The target is the regulatory protein RecX from Vibrionaceae, and the binder is a nanobody numbered sequentially along its chain.

Target sequence: MGLLARRDHSELELRQKLAQKQYPSEDIDTAIEHCFYHGWIDDKRFAESMLRQGVLKGHGWQRICFDAKRKGISTPLLETAQENQQHDWYALAKELAVRRFGDYDGVLPEADFKQRSKWMRYLQSRGFNFDQINYALSSSD

Starting nanobody sequence: QVQLVESGGGLVQAGGSLRLSCAASGFTSDILAMAWYRQAPGKEREWVAAIIVVENSIKYADSVKGRFTISRDNAKNTVYLQMNSLKPEDTAVYYCYVASVREYWGQGTQVTVSA

Backbone model:
């Protein structure tokens, strides 16, 4: 009960925490069924939270999907969350690039190949795709 | 596992031509850019040419513009460097470079341009 009072949980996350406390599997099953009955576990709600938190951390879609799968949240469930939240991945990639690499006017400085390669690798590591990276690093408005 | 296999280096007289190849395999993430670097004896490694895949652009160092041409075979993930009008100052070890989630370097191929 204390585990649920603090934040949203996926079914997988809760099962893992209960297993760490050495509860028998049948007691875990009973506890999970109880949580579903009372609406204390909701993978859809957890997906909404993971998406929102990932965006706040400056993560792109690919990174958020990767992180969510490790907690038992499917990509289709995240797609539903995205349909509800409507994040603009292009704008987010651009904002991140300007914040990290921009000068004091918010403009990306002229950069040689080595520096642009570093910028591209950073944005890819944050989970943005080619189109989003290209948009973020372009000078076009 | 990632592999970069370079070929095409050798000895050539000034004014001659060589074509370098780099076959890239084993990548599980998208390739952002493919490039050539070179290092002459006693000097730092320097960039020569790049295909910036994410931008759909090609760029050259000033010292090789008009003489070198970089190209790519997307089906084979192979990058080429056609080097024309070679000069003794082009003598160096040439390295294939690929940017993806990490930087990847080939072992290098020697290009020697005799006067």
């Amino acid at each position: 009960m204390g585990l649920l009072a603090r934040r949203d949980h996926s079914e997988l996350e809760l099962r893992q925490k209960l297993a760490q406390k050495q509860y028998p599997s049948e007691d875990i099953d009973t506890a999970i069924e109880h949580c579903f009955y009372h609406g204390w576990i909701d993978d859809k709600r957890f997906a909404e939270s993971m998406l929102r938190q990932g965006v706040l951390k400056g993560h792109g879609w690919q990174r958020i999907c990767f992180d969510a799968k490790r907690k038992g949240i499917s990509t289709p469930l995240l797609e539903t969350a995205q349909e509800n939240q409507q994040h603009d991945w292009y704008a987010l990639a651009k904002e991140l690039a300007v914040r990290r690499f921009g000068d004091y006017d918010g403009v990306l400085p002229e950069a040689d190949f080595k520096q642009r390669s570093k910028w591209m690798r950073y944005l890819q590591s944050r989970g943005f795709n080619f189109d989003q990276i290209n948009y973020a690093l372009s000078s076009s408005d | 596992q990632v592999q970069l296999v370079e070929s095409g280096g050798g000895l050539v007289q000034a004014g001659g031509s060589l074509r370098l190849s780099c076959a890239a395999s084993g990548f599980t993430s998208d390739i952002l850019a493919m490039a050539w670097y070179r290092q002459a004896p006693g000097k730092e490694r320097e960039w020569v040419a790049a295909i910036i895949v994410v931008e759909n652009s090609i760029k050259y160092a000033d010292s090789v513009k008009g003489r070198f041409t970089i190209s790519r075979d997307n089906a084979k993930n192979t990058v080429y460097l056609q080097m024309n009008s070679l000069k003794p100052e082009d003598t160096a070890v040439y390295y294939c470079y690929v940017a993806s989630v990490r930087e990847y370097w080939g072992q290098g191929t020697q290009v020697t341009v005799s006067a």

The structures, contacts and changes in binding below are what a computational model predicts; none has been observed in an experiment.

## Design 1: A33E, Y97S, S100R

Problem. The parent is the starting nanobody. Its Ala33 (CDR1) and Tyr97 (CDR3) both lie against the target's Phe113, and Tyr97 also hydrogen-bonds to the target's Ser117. Ser100 (CDR3) only grazes the target's Arg121 and Gln124. Can you tell whether predicted binding gets worse or better with A33E, Y97S and S100R together?

Solution. Much worse, most likely, so the parent stays. The model no longer settles on a trustworthy placement, and no new contacts can be read. A likely reason is that Glu33 brings a charge to a spot where a small, nonpolar side chain met an aromatic ring. The three mutations are not separated.

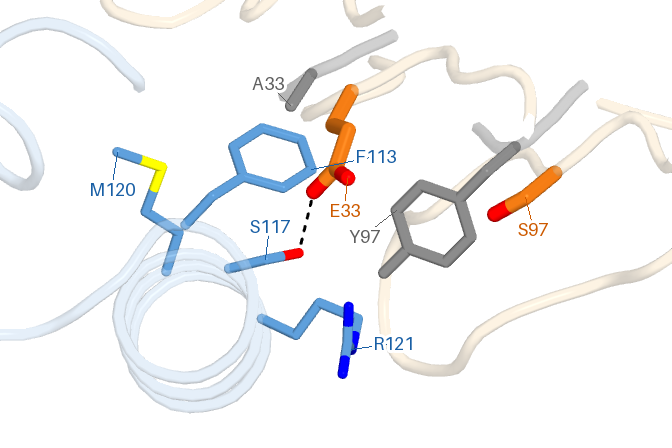
A33E and Y97S near the target's Phe113, Ser117, Met120 and Arg121, with the old side chains gray, the new ones orange and the target's residues blue. Each close-up shows one of several predicted models, with close polar atoms joined by dashes; only those that persist from model to model count as bonds in the text.

## Design 2: A35P, A50R, S100M

Problem. In the same parent, Ala35 (CDR1) and Ala50 (CDR2) both sit against the target's Phe113, while Ser100 makes slight contact with the target's Arg121 and Gln124. Will A35P, A50R and S100M let the binder engage the target more strongly?

Solution. No, far less strongly, by prediction. The parent is kept. The binding mode is again uncertain, so there are no new contacts to compare. Arg50 probably matters: it puts a long, charged chain where a small alanine fitted beside Phe113. That remains an inference, since the mutations came together.

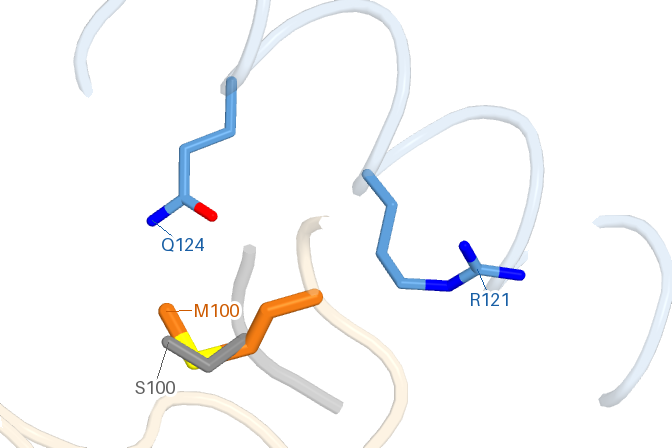
S100M laid onto the parent's pose, beside the target's Arg121 and Gln124.

## Design 3: D30L, Y97V

Problem. The parent's Asp30 (CDR1) makes a hydrogen bond from its backbone to the target's Gln124 and rests on the target's Phe130. Tyr97 covers Phe113 and hydrogen-bonds to Ser117. Does D30L with Y97V confer improved recognition of the target?

Solution. No, recognition is predicted to worsen greatly, and the parent is unchanged. The model gives no dependable view of either new residue. Valine has neither the ring nor the hydroxyl of tyrosine, so losing the polar link to Ser117 is a plausible cause. The share owed to D30L is unknown.

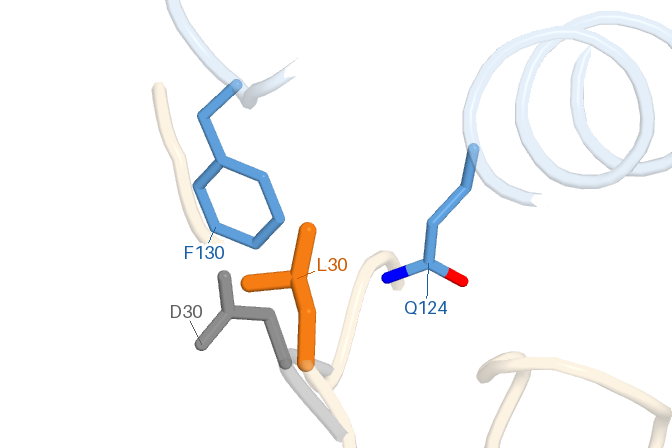
D30L laid onto the parent's pose, near the target's Gln124 and Phe130.

## Design 4: I31T, Y97M

Problem. Ile31 (CDR1) just reaches the target's Phe130 in the parent, and Tyr97 holds its place on Phe113 with the hydrogen bond to Ser117. Is the pair I31T and Y97M likely to be harmful to binding?

Solution. Yes, likely very harmful, according to the model. The parent carries on. No reliable contacts replace the old ones. Methionine is greasy enough to lie near Phe113 but has no hydroxyl for Ser117, which may explain the loss. I31T changes a residue with little contact, though its effect is not isolated.

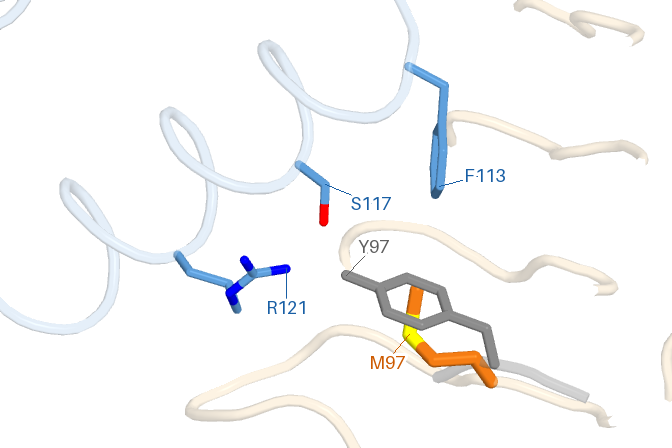
Y97M near the target's Phe113, Ser117 and Arg121.

## Design 5: D30S, Y97W, S100H

Problem. Here tyrosine gives way to another large aromatic. The parent's Tyr97 touches Phe113 and Ser117, Asp30 bonds through its backbone to Gln124 and rests on Phe130, and Ser100 lightly meets Arg121 and Gln124. Does predicted binding to the target get worse or better with D30S, Y97W and S100H?

Solution. Much worse, most likely, and the parent stands. The placement is too uncertain to show what Trp97 would touch. If position 97 is to blame, an aromatic ring alone is not enough there; tryptophan is larger than tyrosine and lacks its hydroxyl. The other two mutations may contribute.

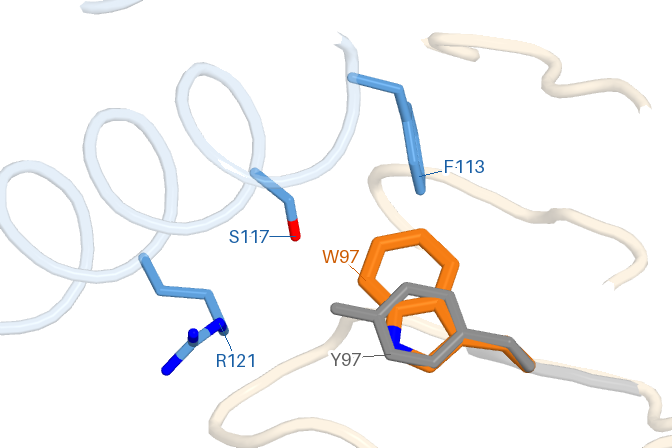
Y97W laid onto the parent's pose, near the target's Phe113, Ser117 and Arg121.

## Design 6: I31L, L32F, S100D

Problem. Leu32 (CDR1) is a central contact in the parent, lying among the target's Met120, Arg121, Gln124 and Phe130. Its neighbor Ile31 only brushes Phe130, and Ser100 only brushes Arg121 and Gln124. Will I31L, L32F and S100D let the binder engage the target more strongly?

Solution. No, much less strongly, the model predicts. The parent is retained. The new side chains have no settled position. One likely reason is that phenylalanine's rigid ring does not fill the space among those four residues as leucine does. Asp100 might have been expected to suit nearby Arg121, but no such gain appears in this combination.

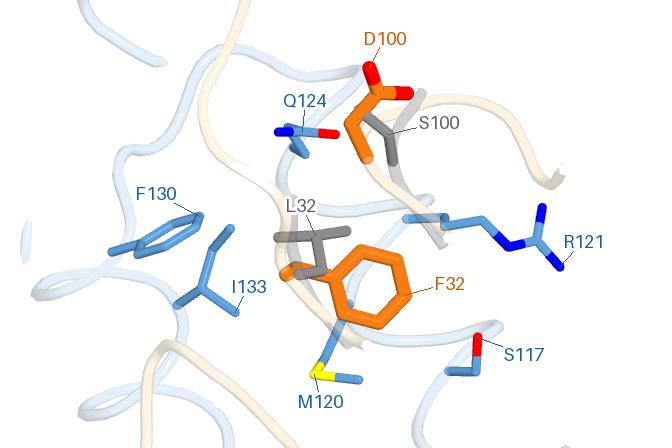
L32F and S100D laid onto the parent's pose, among the target's Ser117, Met120, Arg121, Gln124, Phe130 and Ile133.

## Design 7: D30G, L32F, A33I

Problem. Three neighboring CDR1 residues change. In the parent, Asp30 reaches Gln124 through its backbone and touches Phe130, Leu32 nestles among Met120, Arg121, Gln124 and Phe130, and Ala33 meets Phe113. Does the D30G, L32F and A33I variant confer improved recognition of the target?

Solution. No, recognition is expected to worsen greatly, and the parent is not replaced. The model cannot place the variant with confidence. Isoleucine is nonpolar like alanine but much bulkier, so crowding against Phe113 is a reasonable suspicion. L32F and D30G could each share the blame.

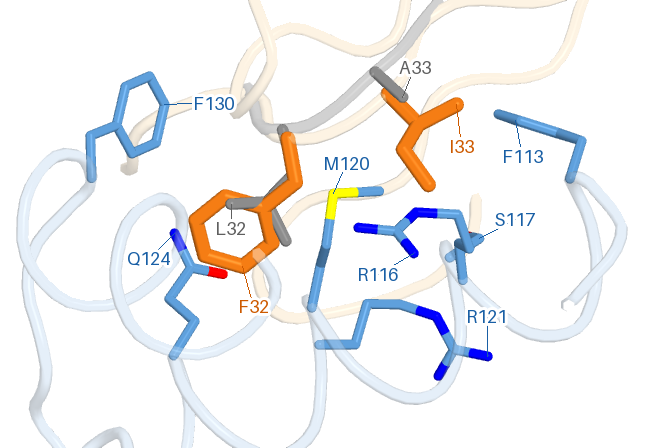
L32F and A33I laid onto the parent's pose, near target residues including Phe113, Met120, Gln124 and Phe130.

## Design 8: I52L, S100N, E103F

Problem. Glu103 (CDR3) forms a salt bridge with the target's Arg121 in the parent. Ile52 (CDR2) lies on Phe113 and Met120, and Ser100 has only light contact with Arg121 and Gln124. Are I52L, S100N and E103F likely to be harmful to binding?

Solution. Yes, likely very harmful, in the model's estimate. The parent remains. No firm contacts are available for the new residues. Phenylalanine has no charge to pair with Arg121, so the lost salt bridge is the simplest explanation, although I52L also alters a buried contact.

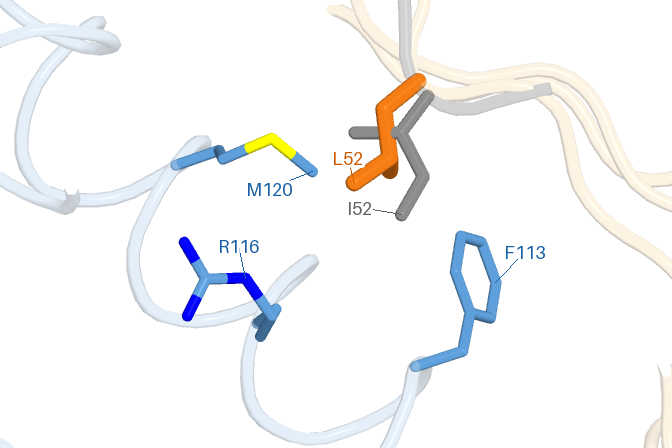
I52L laid onto the parent's pose, near the target's Phe113, Arg116 and Met120.

## Design 9: A33V, S100D

Problem. Ala33 touches Phe113 in the parent, and Ser100 barely reaches Arg121 and Gln124. A33V adds a little nonpolar bulk; S100D adds a negative charge. Does predicted binding get worse or better?

Solution. Worse, most likely, so the parent is kept. The predicted arrangement is again unreliable. Even valine may be too large for the space beside Phe113, but S100D came with it, and the contacts cannot say which mutation costs more.

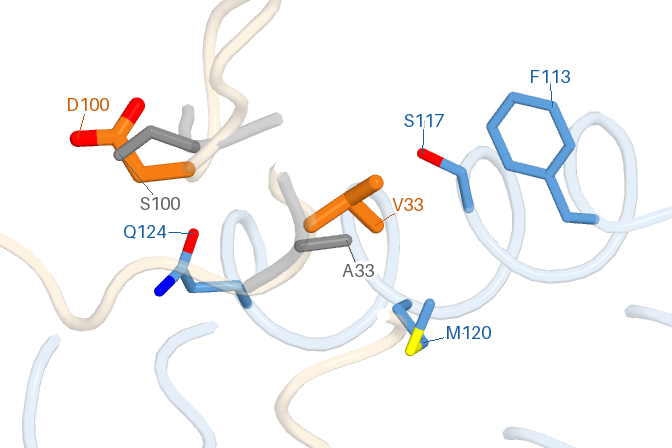
A33V and S100D near the target's Phe113, Ser117, Met120 and Gln124.

## Design 10: I31M, V54I, E103I

Problem. Val54 (CDR2) sits in a nonpolar patch of the target made by Met120, Phe130 and Ile133. Ile31 skims Phe130, and Glu103 pairs with Arg121. Will I31M, V54I and E103I let the parent engage the target more strongly?

Solution. No, less strongly, by prediction, and the parent is unchanged. The model shows no clear replacement contacts. E103I swaps a charged partner of Arg121 for a nonpolar chain, which probably costs the salt bridge. Whether V54I helps or hurts by itself stays open.

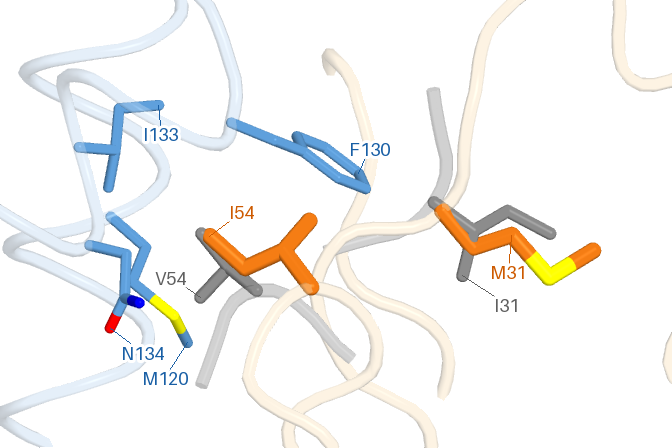
V54I and I31M laid onto the parent's pose, near the target's Met120, Phe130, Ile133 and Asn134.

## Design 11: D30S, A50S, I52A

Problem. Ile52 covers Phe113 and Met120 in the parent, with Ala50 also on Phe113. Asp30 bonds to Gln124 through its backbone and lies on Phe130. Does the D30S, A50S and I52A variant confer improved recognition of the target?

Solution. No, recognition is predicted to worsen, and the parent stays in place. The new residues cannot be located with confidence. I52A removes most of a nonpolar side chain that covered two target residues, a likely loss, though the other mutations are not ruled out.

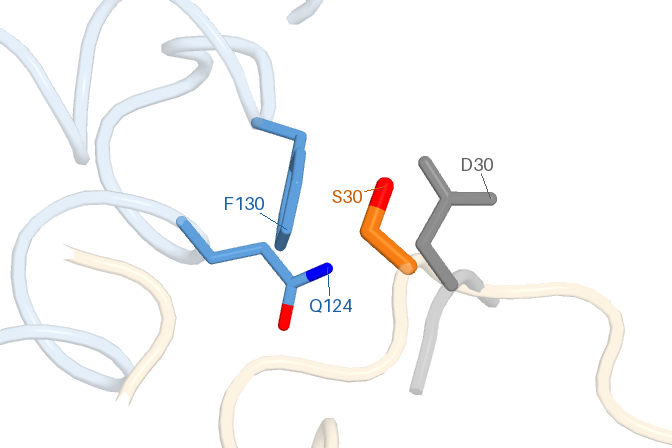
D30S near the target's Gln124 and Phe130.

## Design 12: S29F, D30E, I31L

Problem. These mutations lie side by side in CDR1. In the parent, Ser29 glances off Gln124, Asp30 makes its backbone hydrogen bond to Gln124 and rests on Phe130, and Ile31 lightly touches Phe130. Is the trio likely to be harmful to binding?

Solution. No, likely very beneficial, the model says, and this design becomes the parent. The placement is now clear, yet the contacts look the same: Phe29 still only grazes Gln124, Glu30 keeps the backbone hydrogen bond and its contact with Phe130, and Leu31 still just reaches Phe130. The contacts therefore do not explain the size of the gain.

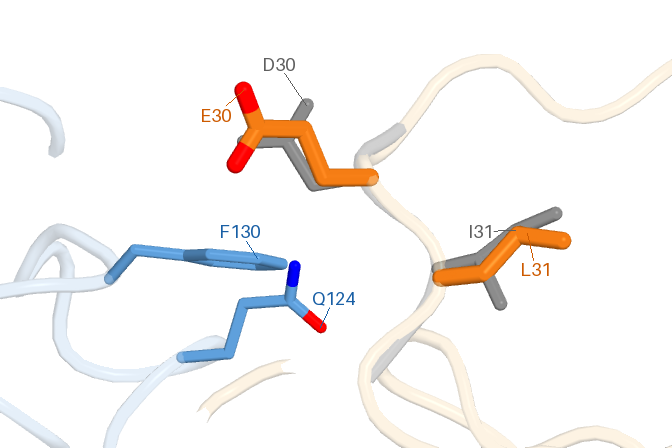
D30E and I31L near the target's Gln124 and Phe130.

## Design 13: L32M, I52Y

Problem. In the new parent, Leu32 still lies among Met120, Arg121, Gln124 and Phe130, and Ile52 on Phe113 and Met120. Does predicted binding to the target get worse or better with L32M and I52Y?

Solution. Worse, most likely; the parent holds. The binder is now modelled in a different position. Met32 has only faint contact with the target's Gln62 and Gln124, while Tyr52 lies on Arg63, Phe66 and Asp67 and hydrogen-bonds to Asp67 and Arg70. Bulky, polar Tyr52 probably does not fit the nonpolar spot that Ile52 filled, and its new hydrogen bonds do not make up the difference.

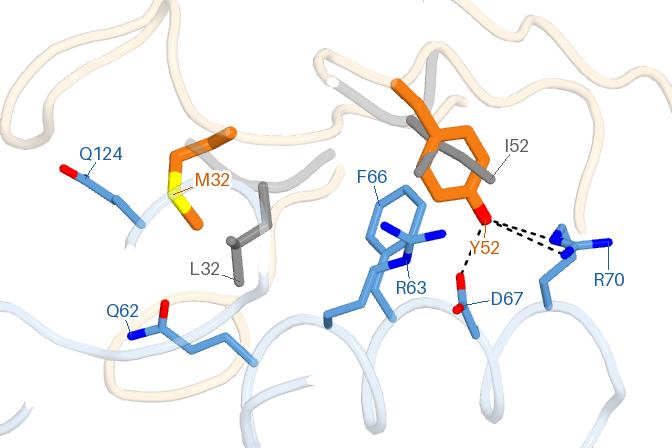
I52Y and L32M, with the old binder laid onto the new pose, near the target's Gln62, Arg63, Phe66, Asp67, Arg70 and Gln124.

## Design 14: L31F, A99V, R102V

Problem. Ala99 (CDR3) lies against Arg121 in the parent, and Arg102 (CDR3) comes only marginally near the same residue. Leu31 skirts Phe130. Will L31F, A99V and R102V let the binder engage the target more strongly?

Solution. No, far less strongly, by prediction, so the parent is retained. The binding mode is lost from view, and no new contacts can be trusted. Val99 is bulkier than alanine and may crowd Arg121, but the evidence does not single it out.

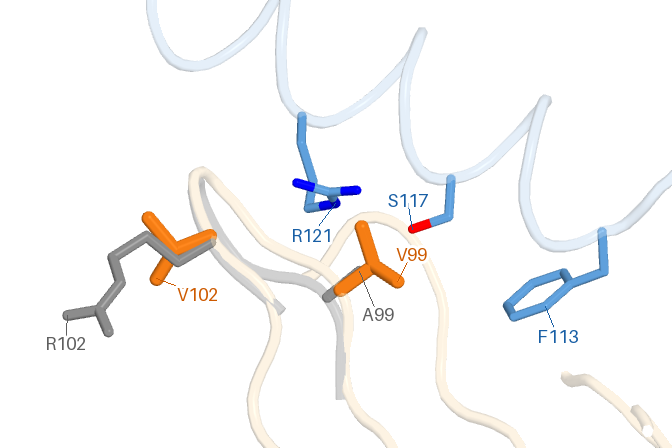
A99V and R102V laid onto the parent's pose, near the target's Phe113, Ser117 and Arg121.

## Design 15: V53I, R102W

Problem. Val53 (CDR2) sits on Phe130 in the parent, and Arg102 has slight contact with Arg121. Does V53I with R102W confer improved recognition of the target?

Solution. Yes, recognition is predicted to improve, and this design becomes the parent. Ile53 keeps the contact with Phe130, and Trp102 still only grazes Arg121. Isoleucine offers Phe130 a little more nonpolar surface, which may help. Elsewhere, the binder's unchanged Asp62 no longer sits close to the target's like-charged Glu110, another possible source of the gain.

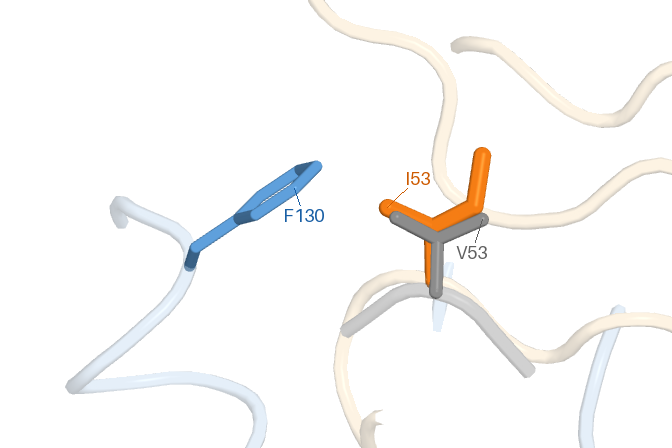
V53I near the target's Phe130.

## Design 16: E30D, L31I

Problem. Both mutations restore residues of the starting nanobody. The parent's Glu30 bonds to Gln124 through its backbone and touches Phe130; Leu31 slightly touches Phe130. Is the pair likely to be harmful to binding?

Solution. No, likely neutral, and the parent is kept. Asp30 and Ile31 make the same modelled contacts as the residues they replace. Each swap preserves character, acid for acid and nonpolar for nonpolar. It also hints that S29F, which is not reversed here, carried much of the earlier CDR1 gain.

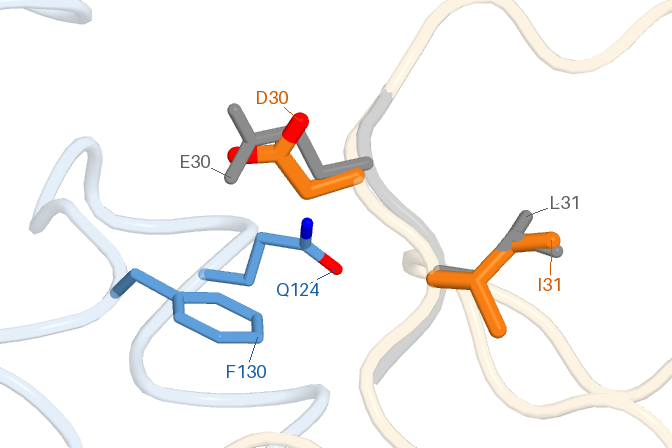
E30D and L31I near the target's Gln124 and Phe130.

## Design 17: I52L, E55D, S100D

Problem. Glu55 (CDR2) forms a salt bridge with the target's Arg116 in the parent. Ile52 lies on Phe113 and Met120, and Ser100 faintly touches Arg121 and Gln124. Does predicted binding get worse or better with I52L, E55D and S100D?

Solution. Much worse, most likely, and the parent stays. The model offers no dependable placement. E55D keeps the negative charge, so suspicion falls more on I52L, whose differently branched side chain may fit Phe113 and Met120 poorly, or on S100D. The two are not separated.

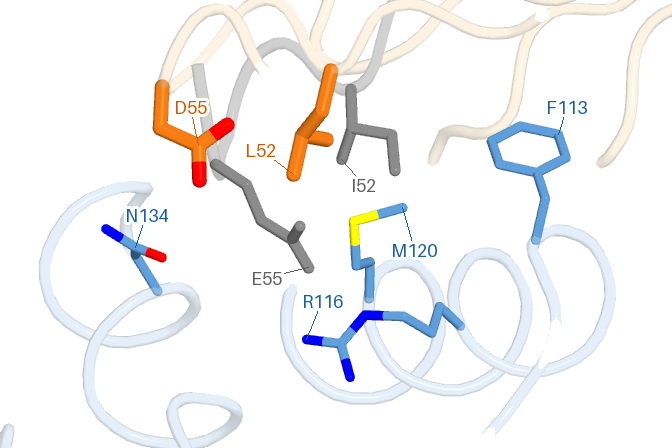
I52L and E55D laid onto the parent's pose, near the target's Phe113, Arg116, Met120 and Asn134.

## Design 18: F29Y, E55D, W102R

Problem. Phe29 only skims Gln124 in the parent, Glu55 pairs with Arg116, and Trp102 hardly meets Arg121. W102R restores the starting residue. Will F29Y, E55D and W102R let the binder engage the target more strongly?

Solution. Yes, more strongly, by prediction, and this design becomes the parent. Tyr29 and Arg102 keep the same slight contacts, and Asp55 keeps the salt bridge with Arg116. The shorter acid evidently still serves in the model, but the unchanged contacts do not show which mutation brings the gain.

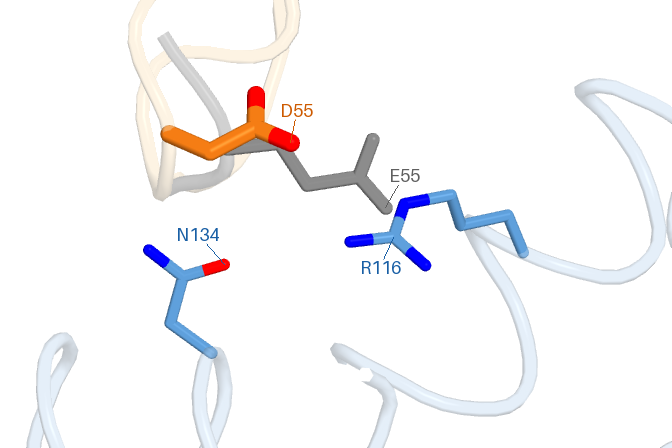
E55D near the target's Arg116 and Asn134.

## What this target asks of a binder

The best design overall is this last one, predicted to bind far better than the starting nanobody. It differs by S29Y, D30E, I31L, V53I and E55D.

Final nanobody sequence: QVQLVESGGGLVQAGGSLRLSCAASGFTYELLAMAWYRQAPGKEREWVAAIIIVDNSIKYADSVKGRFTISRDNAKNTVYLQMNSLKPEDTAVYYCYVASVREYWGQGTQVTVSA

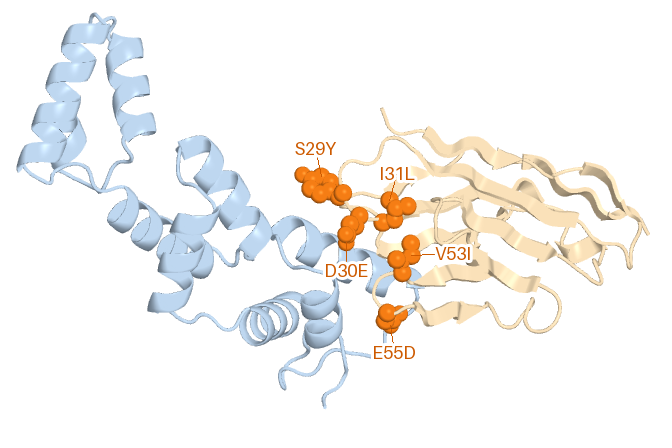
The whole final complex, with the target pale blue, the binder pale orange and the side chains that differ from the start shown as orange spheres.

The predictions favor a nonpolar core flanked by charge pairs. The target's Phe113 is met by Ala33, Ala35, Ala50, Ile52 and Tyr97. Small residues are favored at 33, 35 and 50: every larger or charged replacement tried there came in a losing set. Isoleucine is favored at 52, where leucine, alanine and tyrosine all appeared in losing sets. At 97, tyrosine supplies both a ring and a hydrogen bond to Ser117, and no set replacing it did well.

Around Met120 and Phe130, the predictions favor leucine at 32, isoleucine at 53 and valine at 54, though V54I was never tested alone. Acids are favored opposite the arginines: Asp or Glu at 55 for Arg116, and Glu at 103 for Arg121, where both nonpolar replacements fell in losing sets.

The edge of CDR1 is more forgiving. Position 30 accepts Asp or Glu, position 31 accepts Ile or Leu, and an aromatic at 29 appears in every improved design, for reasons its slight contact does not reveal. Position 102 gives no clear preference between Arg and Trp. Replacing Ser100 never accompanied a gain, even with an acid near Arg121, so leaving it alone is the cautious choice. Above all, the predictions advise against adding bulk or charge beside Phe113, or giving up the acid that faces Arg121. Because the mutations came in groups, these remain leanings, not proofs.